Substitutions in a nanobody against a polymerase beta nucleotidyltransferase domain

The target is a polymerase beta nucleotidyltransferase domain-containing protein from Pseudomonadota.

Target sequence: MKLQDKELALVQKILSEIVPHCEVWAFGSRVKGNPKPFSDLDLALVDNKPIPLDTRASLAEAFSESDLPWKVDLVDWHSISPEFQKIIRASYEVIQTPASSKPSR

Starting nanobody, numbered sequentially: EVQLVESGGGLVQPGGSLTLSCAASGFTVSDWYMAWYRQAPGKKRELVAYIDTGGSTSYMKSVKGRFTISRDNAKNSVYLQMNSLRAEDTAVYYCAASEPTRLGVYWGQGTLVTVSS

All structures and effects described here come from computation, and none has been measured.

The first design makes T53G in CDR2 and T101W and L103F in CDR3 of the starting nanobody, our initial template. T53 has no stable contact. T101 pairs backbones with target D76 and rests on target S79 and I80, while L103 pairs backbones with target L74 and sits among target L45, I51, R56 and V75. Predicted affinity decreases sharply, and no reliable complex emerges. The larger rings may crowd the backbone pairing, though the substitutions cannot be judged separately.

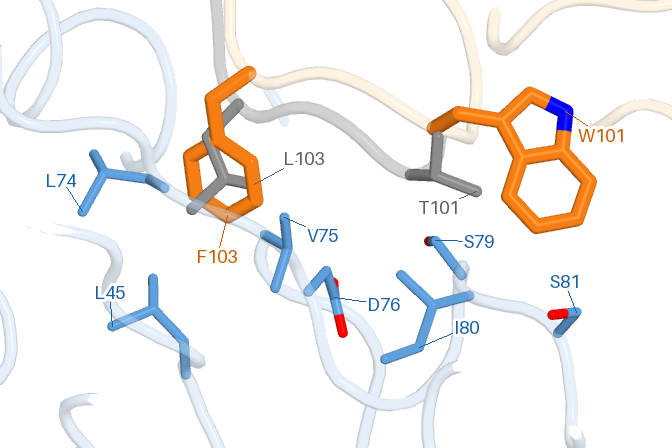
L103F and T101W, with old side chains in gray, new ones in orange and target residues, including L45, L74, D76 and I80, in blue. Throughout, dashed lines are the polar contacts of just the one model drawn; a bond that most other predictions lack is treated as absent in the text.

The next design combines E99Q, T101Y and R102I, replacing the threonine along with two CDR3 residues whose backbones hydrogen-bond to target R56. The result is a large decrease in predicted affinity, with no convincing pose. The new residues could in principle make the same backbone bonds, so altered loop shape or packing is plausible.

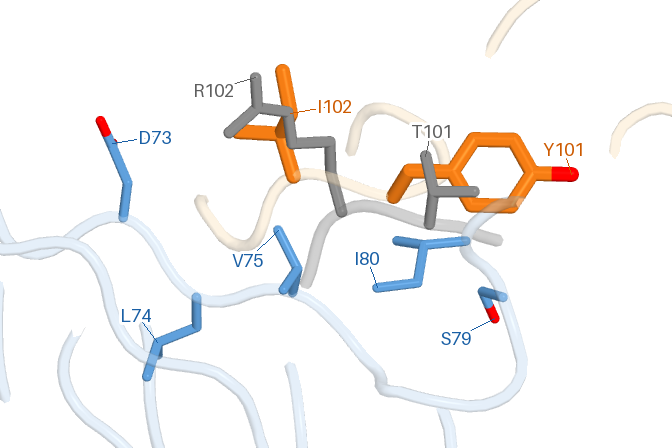
T101Y and R102I near target D73, L74, S79 and I80.

Y50N changes a CDR2 residue that grazes target L53, and S98K replaces a CDR3 serine hydrogen-bonded to target R56. Predicted affinity falls steeply, leaving the nanobody's placement uncertain. A long, positive lysine beside an arginine is a likely cause.

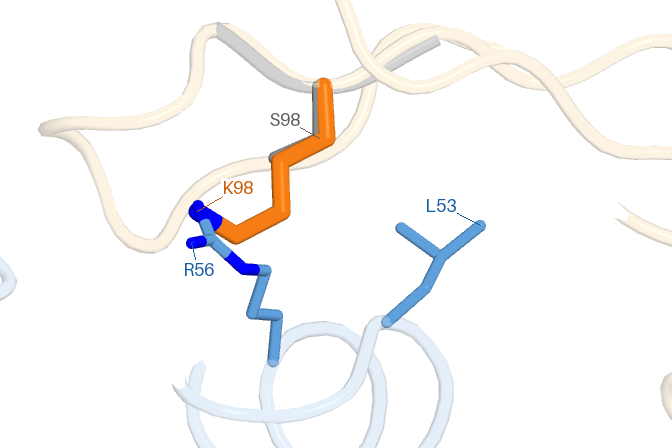
S98K overlaid on the template's pose, beside target L53 and R56.

T101N alone changes the side chain lying on target S79 and I80. It is enough to decrease predicted affinity greatly and leave no credible complex. Asparagine is similar in size but lacks threonine's branch and methyl group, which suggests that nonpolar contact with I80 matters.

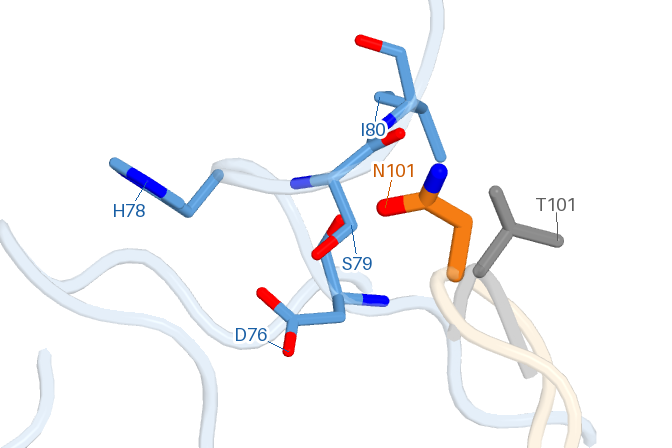
T101N on the template's pose, with target D76, H78, S79 and I80.

E99P and L103V alter a residue that holds target R56 through its backbone and the leucine in the hydrophobic pocket around target L45 and I51. Predicted affinity increases, and this design becomes the template. P99 keeps the bond to R56. V103 stays paired with target L74 and trades contact with target V75 for L59 and D76, while the binder's P100 gains a backbone hydrogen bond to target S79. Proline may stiffen the loop usefully, and valine favors an extended backbone, so either could contribute.

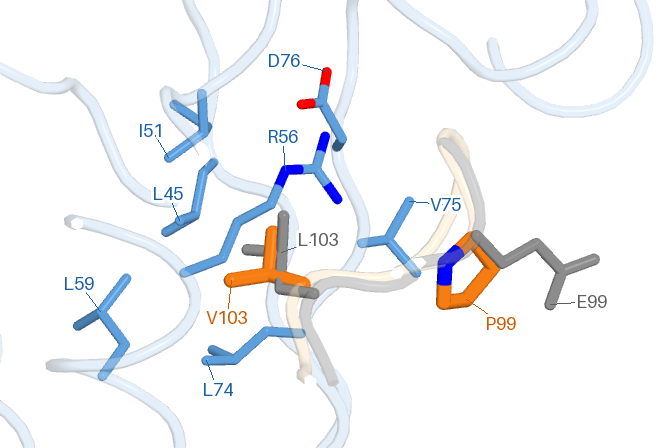
L103V and E99P with target L45, I51, R56, L59 and L74.

On this template, W32Y changes a CDR1 residue with no consistent contact, T101S trims the side chain on target I80, and V103F enlarges the pocket residue. A large decrease in predicted affinity follows, without a dependable pose. Both the lost methyl and the ring in the pocket are reasonable suspects.

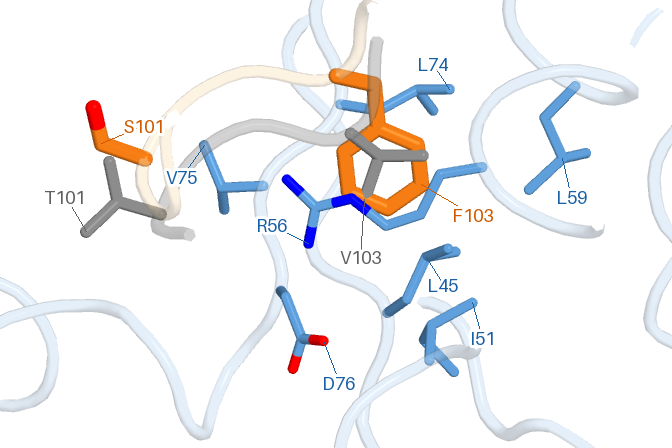
V103F and T101S with target L45, I51, L59, L74 and D76.

P100E, T101Y and R102N rewrite the middle of CDR3. In the template, P100 bonds to target R56 and S79, T101 pairs with target D76, and R102 both bonds to R56 and forms a salt bridge with target D73. Predicted affinity drops far, and the complex is poorly defined. Removing a proline may loosen a loop whose packing and charge are also changing.

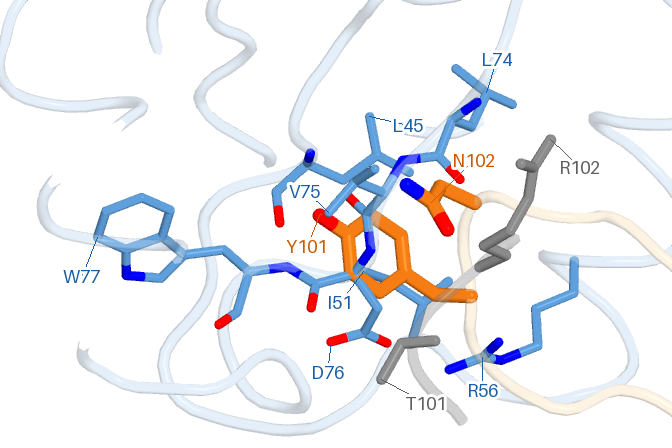
T101Y and R102N superimposed on the template's pose, near target R56, L74, D76 and W77.

Y33D in CDR1 and V105Y in CDR3 replace two residues lying against target R56, with V105 also touching target A57. Here predicted affinity decreases heavily and no clear pose is found. Aspartate might seem a good partner for arginine, but losing the ring at 33, or adding bulk at 105, probably outweighs any attraction.

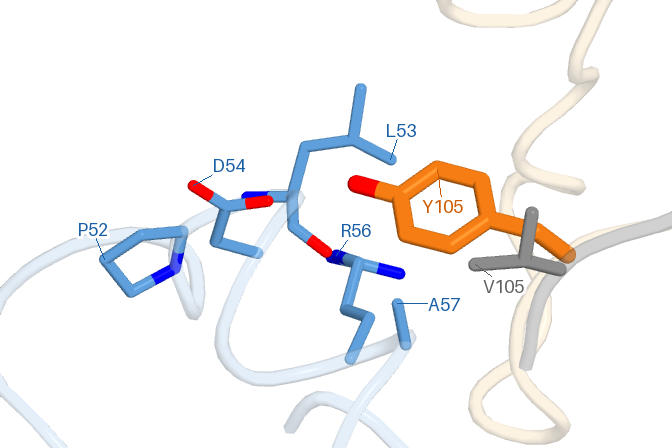
V105Y on the template's pose, beside target L53, D54, R56 and A57.

Y33F, Y50N and P99A change the ring against target R56, the tyrosine now resting on target L53, and a proline bonded to R56. Predicted affinity is essentially unchanged, so the template stays. F33 keeps R56 and adds target P50, N50 only brushes L53, and A99 retains the backbone bond. Neither the hydroxyl at 33 nor the proline at 99 seems essential, although gains and losses may cancel.

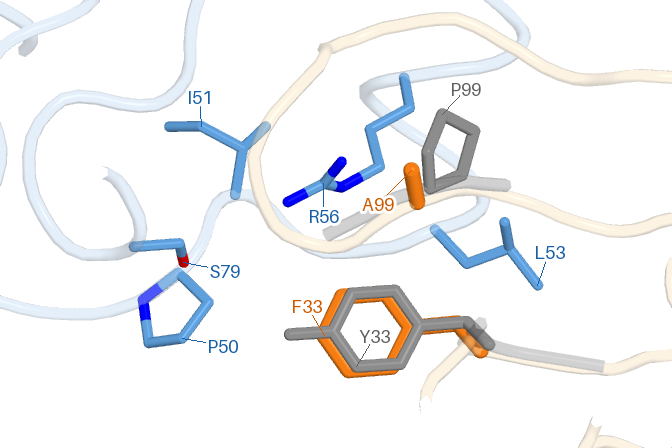
Y33F and P99A with target P50, L53 and R56.

Y33H places a different ring by target R56, while V103I adds a carbon in the pocket. Predicted affinity decreases. I103 keeps all of valine's contacts, whereas H33 hardly reaches R56, which points to the smaller, more polar histidine as the likelier cause.

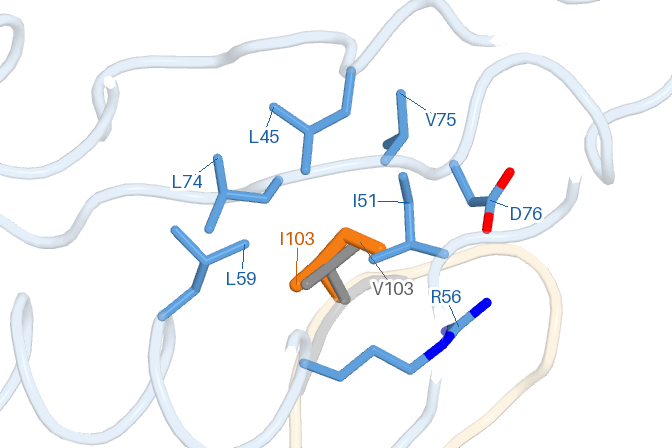
V103I among target L45, I51, L59 and L74.

P100Y, R102D and V105W replace three residues that contact target R56, including the arginine bridging to target D73. The loss of predicted affinity is large, and no trustworthy complex remains. Aspartate could repel D73, and the two aromatics may not fit.

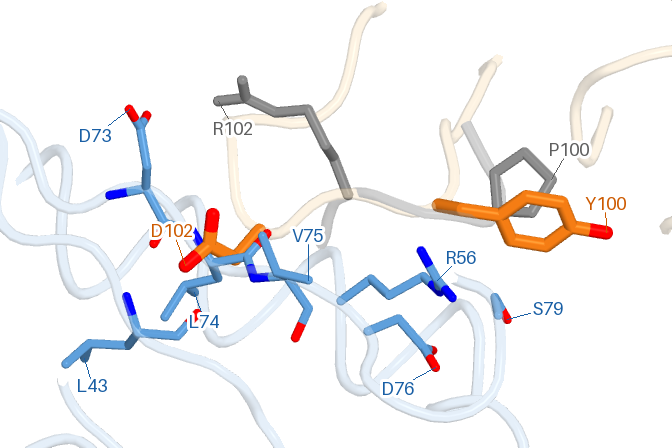
R102D and P100Y overlaid on the template's pose, with target R56, D73 and S79.

P99G alone removes the ring from a residue whose backbone bonds to target R56. Predicted affinity decreases sharply, with no settled pose. Since glutamate, proline and alanine all support that bond, glycine's flexibility is the likely problem.

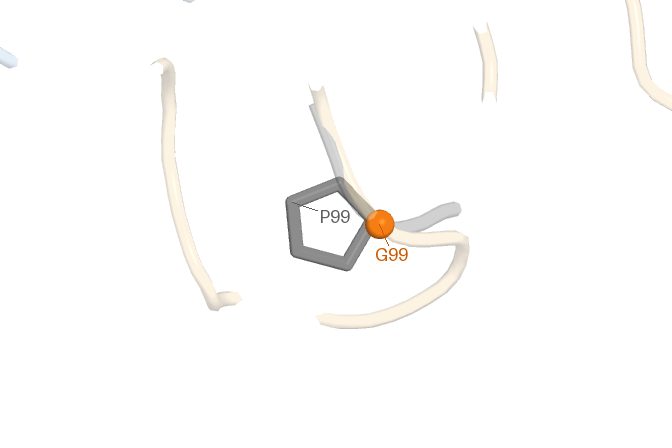
P99G on the template's pose, with no target residue close enough to draw.

T101N and R102E change the residues facing target I80 and D73, respectively. Predicted affinity is much lower, and the binding mode is unresolved. T101N was damaging by itself earlier, so any added cost of reversing the charge is unknown.

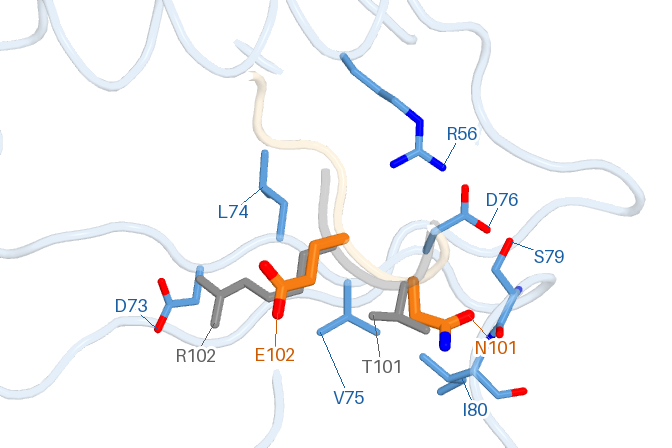
R102E and T101N on the template's pose, near target D73, D76, S79 and I80.

S98V and P99L put larger aliphatic side chains at two positions hydrogen-bonded to target R56. This brings a steep decrease in predicted affinity and no reliable placement. Loss of the serine hydroxyl or crowding around the arginine could explain it.

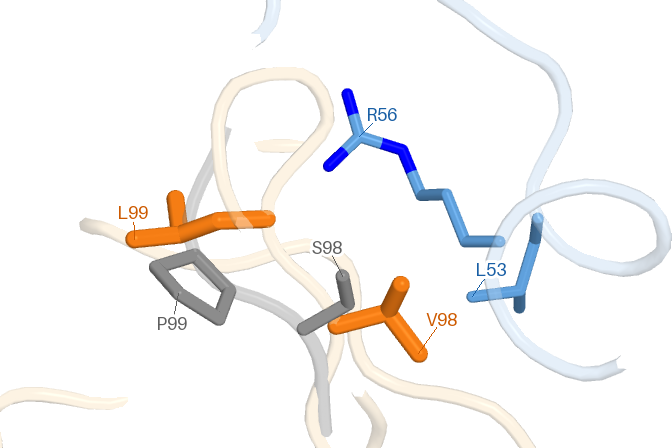
S98V and P99L superimposed on the template's pose, beside target L53 and R56.

T101F, V103I and G104E change the residue on target S79 and I80, the pocket residue, and a glycine that skims target R56 and A60. Predicted affinity increases, and all three pass into the template. F101 keeps target I80 and the pairing with target D76 but loses S79, I103 matches valine's contacts, and E104 has no steady partner. The contacts do not explain the gain, though isoleucine may fill the pocket more fully.

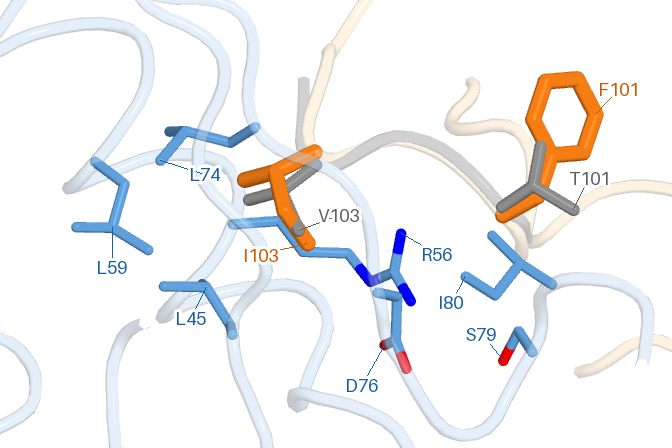
V103I and T101F with target L45, L59, L74, D76 and I80.

F101T returns threonine to the position where phenylalanine touches target I80. Predicted affinity increases again, making this the template. T101 recovers target S79, although the binder's R102 loses its salt bridge to target D73. Threonine appears to fit better, so the preceding gain probably came from V103I, G104E or both.

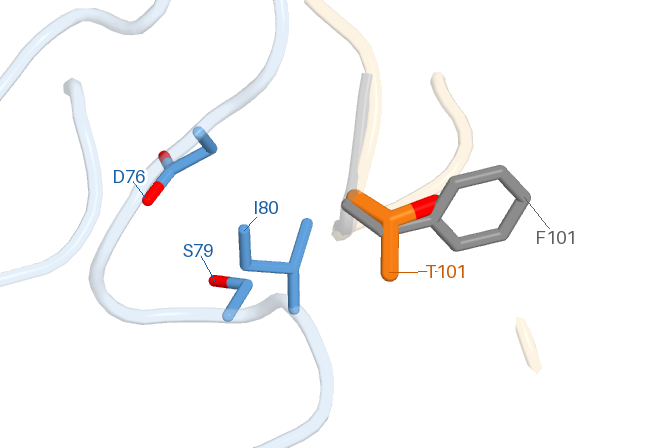
F101T beside target D76, S79 and I80.

P100E and I103W replace the proline bonded to target R56 and S79 and the isoleucine in the pocket. Predicted affinity decreases greatly, and no convincing complex forms. Tryptophan is probably too large for the site, though losing the proline may also matter.

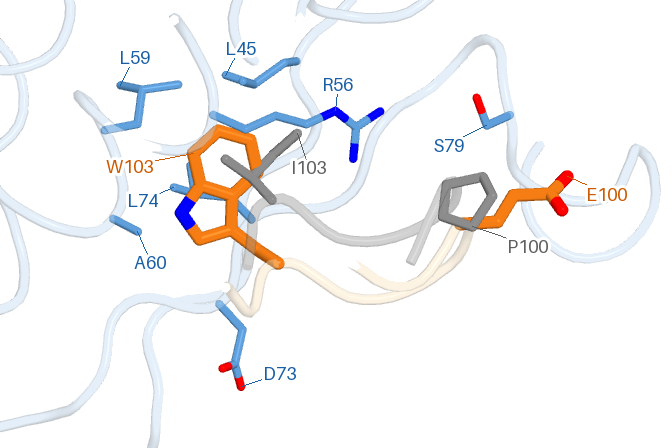
I103W and P100E on the template's pose, with target L45, R56, L59, L74 and S79.

The best design overall is the template produced by F101T. It differs from the start by E99P, L103I and G104E, and has a confidently modelled interface and much higher predicted affinity.

Its sequence is: EVQLVESGGGLVQPGGSLTLSCAASGFTVSDWYMAWYRQAPGKKRELVAYIDTGGSTSYMKSVKGRFTISRDNAKNSVYLQMNSLRAEDTAVYYCAASPPTRIEVYWGQGTLVTVSS

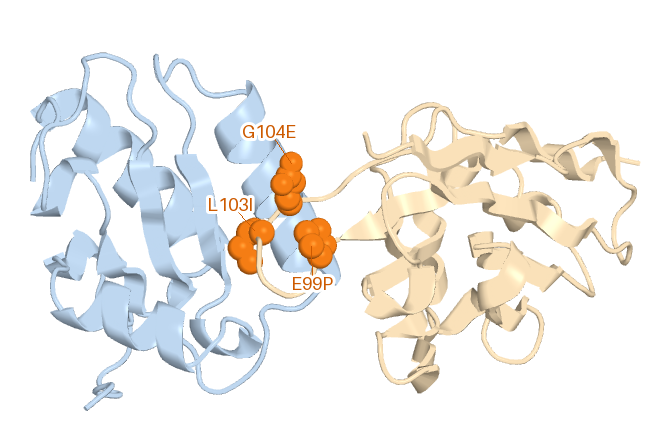
The final complex, with the target in pale blue, the nanobody in pale orange and side chains that differ from the start as orange spheres.

The predictions favor a binder whose CDR3 backbone does much of the work: positions 101 and 103 pair with target D76 and L74, while 99, 100 and 102 hydrogen-bond to target R56. Threonine is preferred at 101, where phenylalanine is tolerated, and 103 suits a branched aliphatic residue such as isoleucine or valine. Proline at 99 and 100 probably holds the loop in shape, with alanine apparently acceptable at 99. Glutamate is accommodated at 104 without a clear role.

Around that loop, the favored designs keep tyrosine or phenylalanine at 33 and valine at 105 against target R56. The best also has Y50 on target L53, and framework Y37 and L47 on target D54. The clearest things to avoid are glycine at 99 and asparagine at 101, each of which sharply decreases predicted affinity alone. Aromatics at 103 or 105, aspartate or histidine at 33, and replacements of the binder's S98, P100 or R102 also look unfavorable, but appear only in combination with other substitutions.